Shaping a nanobody against a cupin protein from Achromobacter

The surface covered by this nanobody was a patch of loops on a cupin domain-containing protein from Achromobacter, where aromatic rings and exposed backbone lay among acidic side chains. All structures and binding effects described here were computed, and none was measured. Residues are numbered sequentially along each chain, without an antibody numbering scheme.

Target sequence: MKLIQDSDEVETSMQGIAHRTIASHRDGLTGLSVWHQKIAVGMATPDHWHECSEVIVCEQGRGRVESDEGSLRFSAGMSVAIPGCVVHQIFNDGQDTLVIRGILAASPVEVFHPDGEPLPLPWIS

Starting nanobody: DVQLVESGGGLVQPGGSLRLSCAASESSLADLNIAWYRQGPGEQRELVAVINTEGDTRYADSVKGRFTISRDNAKNMVYLLMSNLRPEDTAVYYCNRIYKEPWGQGTQVTVSS

Backbone model:
Amino acid sequence: MKLIQDSDEVETSMQGIAHRTIASHRDGLTGLSVWHQKIAVGMATPDHWHECSEVIVCEQGRGRVESDEGSLRFSAGMSVAIPGCVVHQIFNDGQDTLVIRGILAASPVEVFHPDGEPLPLPWIS
Amino acid sequence: DVQLVESGGGLVQPGGSLRLSCAASESSLADLNIAWYRQGPGEQRELVAVINTEGDTRYADSVKGRFTISRDNAKNMVYLLMSNLRPEDTAVYYCNRIYKEPWGQGTQVTVSS
């Protein structure tokens, strides 16, 4: 087992998203990955999907998930459960940085555009 | 490596139906996310449909509403039911884990009048 300390997120090629992979297959986990992200005001993730399910835990701010299954607003202290294969996009709907922790039921996580083309991640997943 | 065997292809007329099968002899498909791909003449292999271990599915836009991916864990099988087939669905069809090697031999589907 490993003790993992959170560290500052790193700006990524995804505009408005700073990211840190907290835990992954590089830590000996094959069935989980944990991501920590900061999303700038007015910004969003790409519209995307992955095979595995995901829980998004909101630590700070307020956001919205748009998906094929509808729209959900969330804020600090809430979590959103997203089934696998569902196209979704996470928006920062607030006036402050949105801080989320993603728990994904795979490592590595392969991510796709809505049309099924691979979406290369600029981070280890 | 997981080895998967495709079957059920053939020649059909436009508007027809086929059911493809994906089998594994030495692995449990119940523990695997499985996808169907196809490769037409002179084309790159493309993702057609996916089913995860929980039964969640997703389809390429070109086949949505016409194709259905399913799994039967008791029989250790994954299926692709293709309906309302068009000439552009002509391809070799493969099942596999998403973008993993090795690939099987595939099963040919030809849609022609």

At the start, the nanobody's N33 in CDR1 rested against target E51, while framework L47 and CDR2 V50 lay against target W49. Also in CDR2, N52 hydrogen-bonded to the backbone of target E51, D56 to that of target G84, and R58 formed a salt bridge with target D68. CDR3 contributed I98. Each variant was made from the working design, the best one so far, and compared with it. All mutations were in the nanobody.

I98→K in CDR3 gave a predicted loss. Isoleucine had lain against target E51 and F112, whereas the lysine variant could not be placed reliably on the target. A positive charge might seem suited to the glutamate, but the position probably needed a compact nonpolar group beside the phenylalanine.

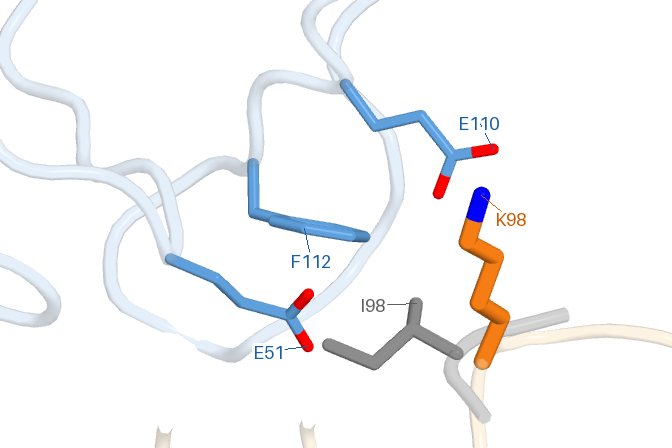
I98→K near target E51, E110 and F112, with the old side chain gray, the new one orange and target residues blue. These views use one predicted model apiece and draw its polar contacts as dashes; a bond that most other predictions lack is treated as absent in the text.

Y99→F, next along CDR3, also brought a predicted loss. Tyrosine had only grazed target F112 and P118, yet removing its hydroxyl left the binding geometry uncertain. Those sparse contacts did not explain the result.

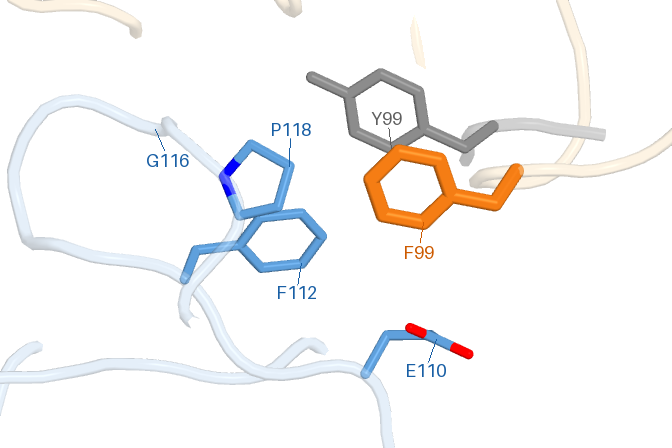
Y99→F near target E110, F112, G116 and P118.

V50→A in CDR2 left predicted binding about the same. Alanine kept little of valine's contact with target W49, but the nanobody's I98 now reached that ring and its Y99 hydrogen-bonded to the backbone of target G116. These additions may have compensated. Valine was retained.

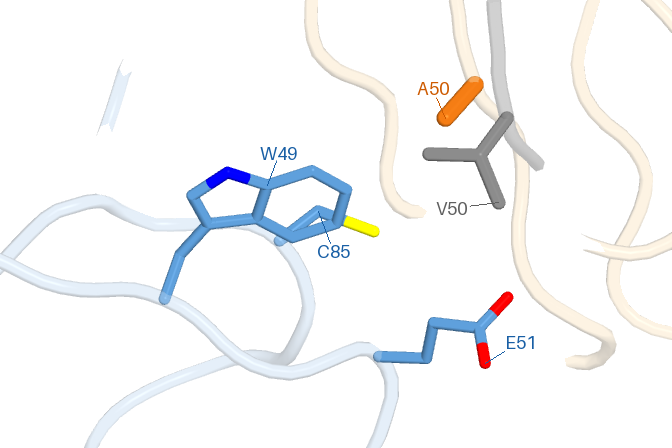
V50→A near target W49, E51 and C85.

With N52→K in CDR2, the outcome was a predicted loss. The short amide had hydrogen-bonded to the backbone of target E51, and no dependable complex emerged with lysine. The longer chain probably could not reproduce that close approach.

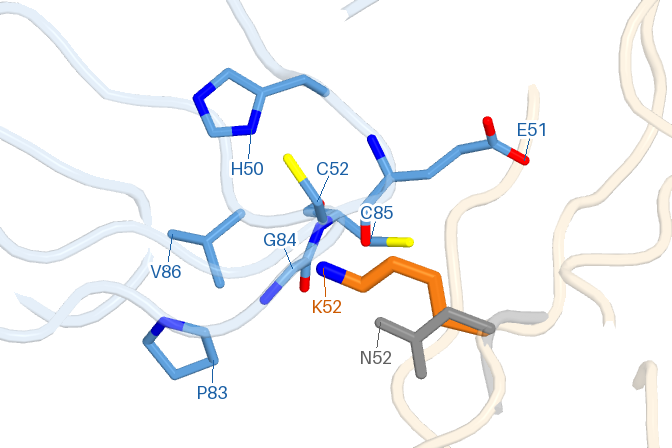
N52→K, laid onto the earlier design's pose, near target E51, G84 and C85.

N52→L likewise produced a predicted loss, again with the nanobody's placement unresolved. Leucine is close to asparagine in size, but its side chain cannot form hydrogen bonds. This suggested that the bond to the target's E51 backbone mattered, and that similar bulk was not enough.

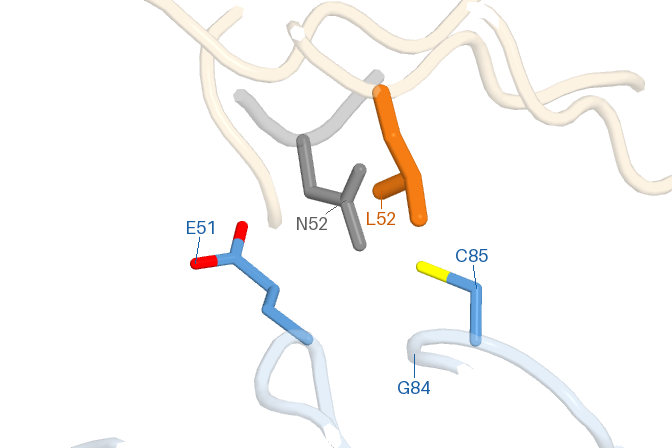
N52→L near target E51, G84 and C85.

R58→W in CDR2 gave a large predicted gain. Arginine had contacted target W49, C85 and V87 and paired with D68. Tryptophan kept W49 but otherwise faced a different loop, lying against D115 and G116 and hydrogen-bonding to the backbone of P114. The nanobody's N52 also gained contact with target C85, and its Y99 bonded to the backbone of target G116. An indole offers both a broad face and a hydrogen-bond donor, which apparently outweighed the lost salt bridge. This variant became the working design.

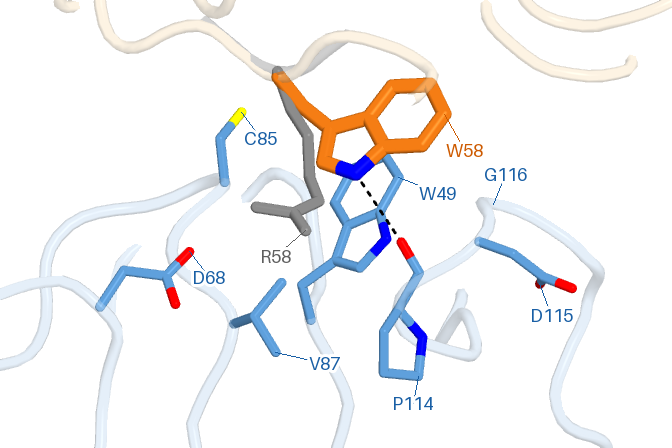
R58→W near target W49, D68, C85, V87, P114, D115 and G116.

Y99→K led to a large predicted loss. Tyrosine had by now settled against target F112 and P118, in addition to its bond with G116. Lysine only brushed P118, and a new contact between the nanobody's W58 and target C85 did not make up the difference. A slender, flexible chain seemed a poor cover for these two rings.

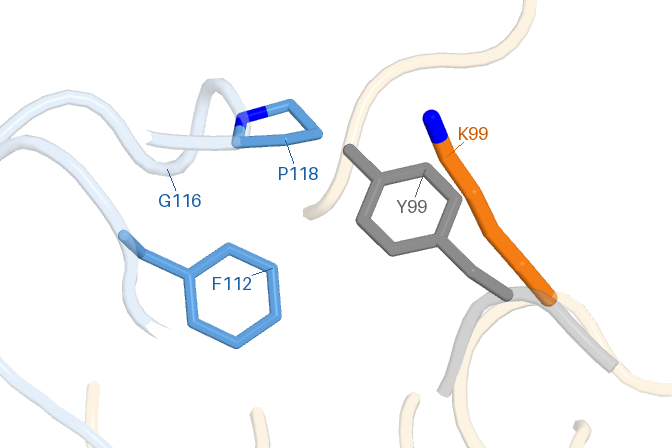
Y99→K near target F112, G116 and P118.

For D56→N in CDR2, the result was a predicted gain. Aspartate had rested against target G84 and C85, while asparagine made only glancing contact with P83, G84 and C85. Added contact therefore could not explain the improvement, although removing a negative charge near an acidic surface may have helped. The mutation was carried forward.

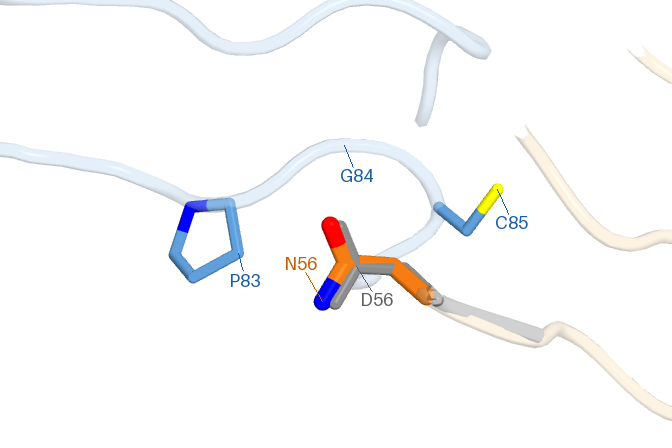
D56→N near target P83, G84 and C85.

The CDR3 pair I98→V/Y99→R yielded a predicted gain. Valine kept isoleucine's contacts with target E51 and F112 but no longer reached W49. Arginine gave up tyrosine's bond to target G116, still covered F112 and P118, and formed a salt bridge with E110, which the nanobody's K100 ceased to make. Unlike lysine, arginine ends in a flat group that can lie against rings while pairing with an acid. That may have helped, but neither mutation was tested alone. Both entered the working design.

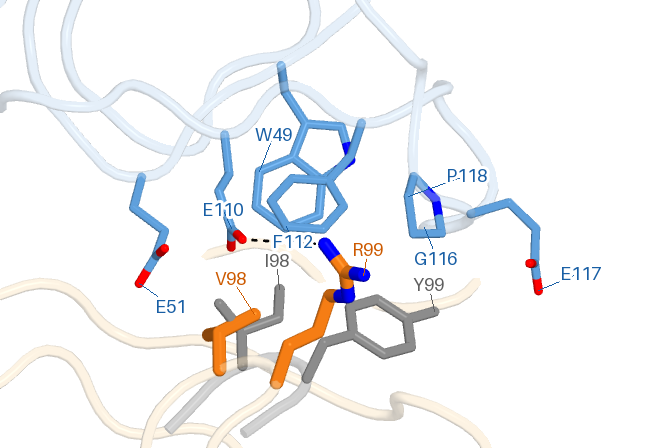
I98→V/Y99→R near target W49, E51, E110, F112 and P118.

V50→S caused a large predicted loss. Serine still touched target W49 and added a hydrogen bond to E51, and the nanobody's N56 moved closer to target C85. However, N33 lost its own hydrogen bond to target E51, and R99 lost contact with target F112. Since alanine had been tolerated earlier, the hydroxyl was a likelier cause than small size, perhaps because it competed for the glutamate.

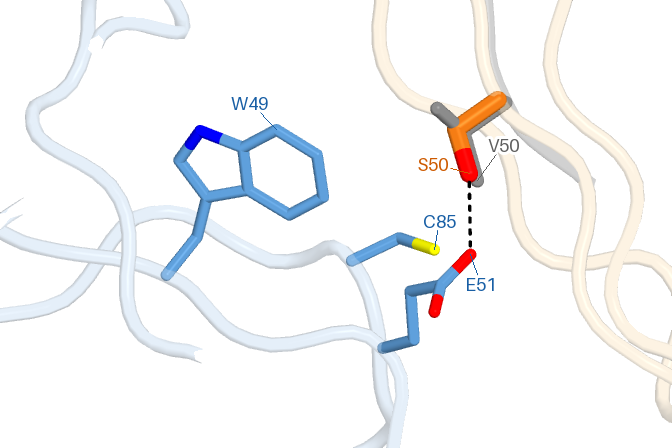
V50→S near target W49, E51 and C85.

A variant carrying V50→L/R99→Y showed a large predicted loss. Leucine reached target E51 as well as W49, and the nanobody's N56 drew nearer to target C85. Tyrosine covered target F112 and P118 as arginine had, but without the salt bridge to E110. Crowding at position 50, the missing charge at 99, or both could have been responsible.

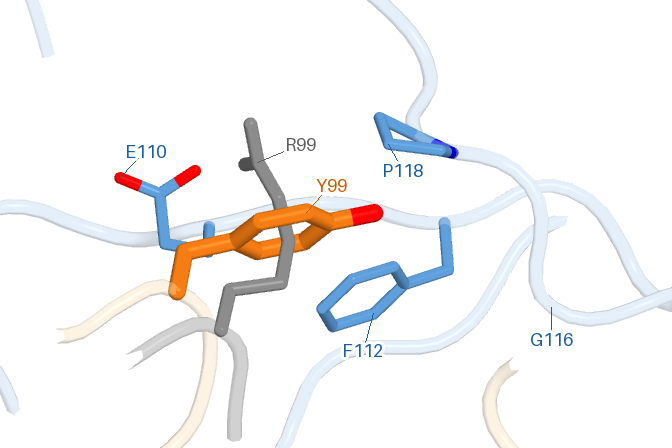
R99→Y near target E110, F112, G116 and P118.

N33→S/W58→N, spanning CDR1 and CDR2, resulted in a predicted loss. Serine preserved the contact and hydrogen bond with target E51. Asparagine at 58 touched target C85 and bonded to its backbone, abandoning tryptophan's contacts with W49, P114, D115 and G116. Elsewhere, the nanobody's L47 reached target G116, V50 reached C85, and K100 regained E110. The missing indole was the more plausible cause, though the pair did not isolate it.

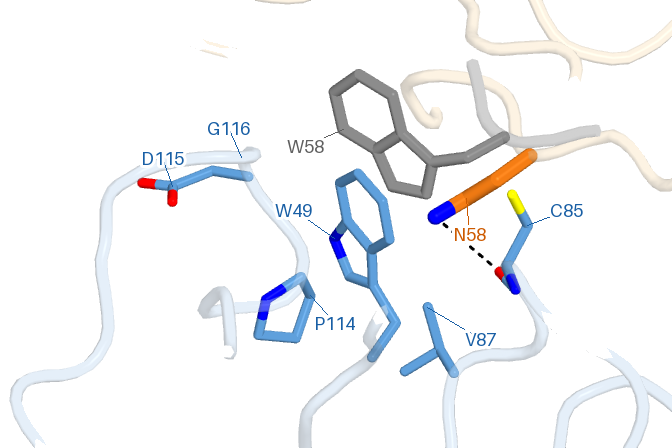
W58→N near target W49, C85, V87, P114, D115 and G116.

N56→S made no appreciable difference to predicted binding. Like asparagine, serine only skimmed target P83, G84 and C85, consistent with a peripheral position that accepted either small neutral residue. The working design kept asparagine.

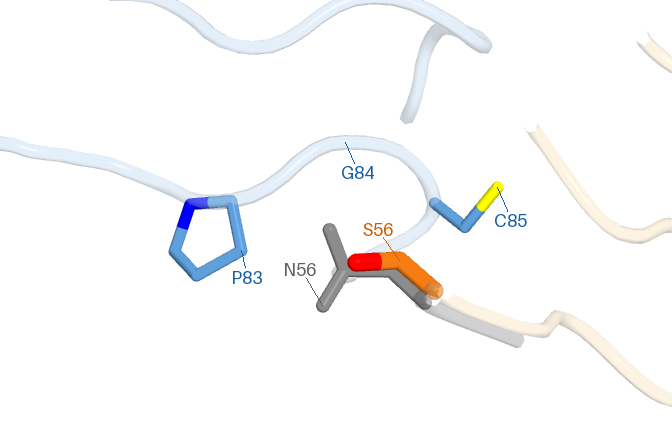
N56→S near target P83, G84 and C85.

T57→S in CDR2 was also essentially neutral in the prediction. Both residues made marginal contact with target C85, so threonine's extra methyl group seemed to contribute little. Threonine stayed.

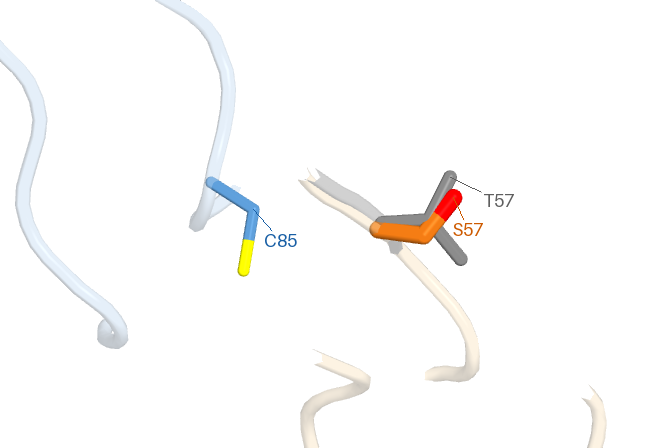
T57→S near target C85.

Combining N52→Y/T57→P gave a large predicted loss. N52 had bonded to the backbone of target E51 and rested against C85, which T57 only grazed. The variant had no reliable bound arrangement. Tyrosine may have been too bulky, and proline may have distorted CDR2, but their effects could not be separated.

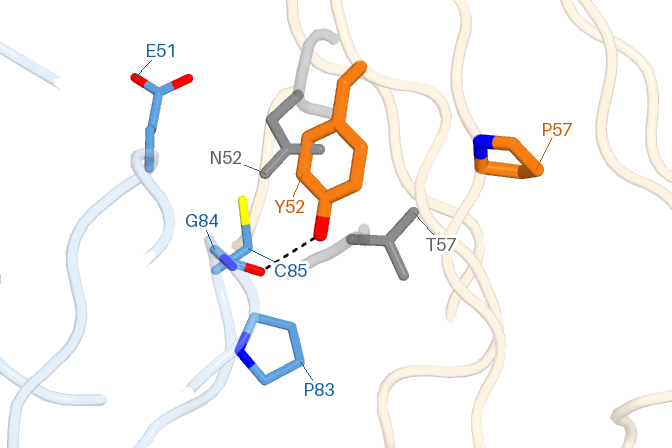
N52→Y/T57→P near target E51, P83, G84 and C85.

Reversing the charge with R99→E produced a predicted loss. The salt bridge to target E110 and the contact with F112 disappeared, leaving a light touch on P118. Glutamate was probably repelled by E110, and it offered less surface to the rings.

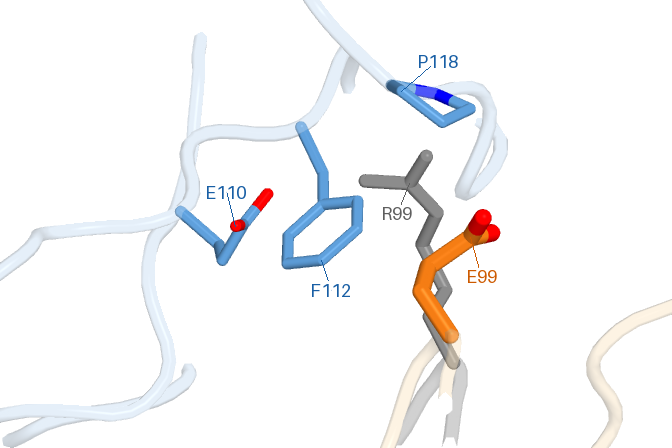
R99→E near target E110, F112 and P118.

N52→D/W58→Y ended in a large predicted loss. Aspartate lost the bond to the target's E51 backbone and only skirted E51, G84 and C85. Tyrosine retained target W49, exchanged contact with D115 for V87, and bonded to the backbones of P114 and G116. Because tyrosine remained well engaged, suspicion fell on aspartate, which lacks asparagine's side-chain donor and brings a negative charge near E51. The pair could not establish this.

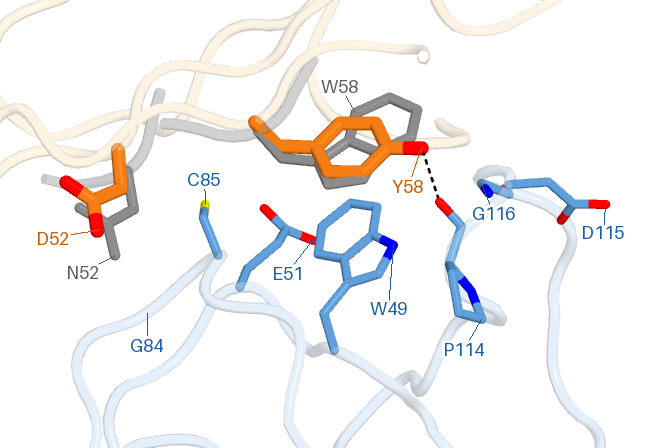
N52→D/W58→Y near target W49, E51, G84, C85, P114, D115 and G116.

The best design overall carried D56→N/R58→W/I98→V/Y99→R. Its interface was modelled with confidence, and it showed a large predicted gain over the starting nanobody.

Final nanobody: DVQLVESGGGLVQPGGSLRLSCAASESSLADLNIAWYRQGPGEQRELVAVINTEGNTWYADSVKGRFTISRDNAKNMVYLLMSNLRPEDTAVYYCNRVRKEPWGQGTQVTVSS

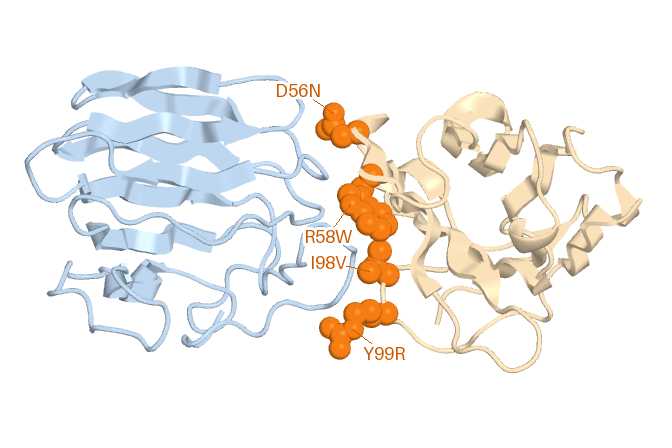
The final complex, with the target pale blue, the nanobody pale orange and the side chains that differ from the start as orange spheres.

The predictions favored a binder that covered the target's rings and hydrogen-bonded to its loop backbones. Tryptophan at nanobody position 58 gave the clearest single benefit, spanning target W49 and the P114 to G116 loop. Target W49 was also met by nonpolar L47 and V50, while target E51 was held by the neutral polar side chains of N33 and N52. In CDR3, the preferred combination was a compact hydrophobic residue at 98, against target E51 and F112, with arginine at 99, covering F112 and P118 and pairing with E110.

The predictions also argued against replacing the nanobody's N52, placing serine at 50, or using lysine at 98 or 99, despite the nearby acids. Negative charge was disfavored at 56 and 99, whereas small neutral residues were tolerated at 56 and 57. An added hydrogen bond or charge was no guarantee of a predicted gain, and the favored side chains were those that also suited the neighboring rings and backbone.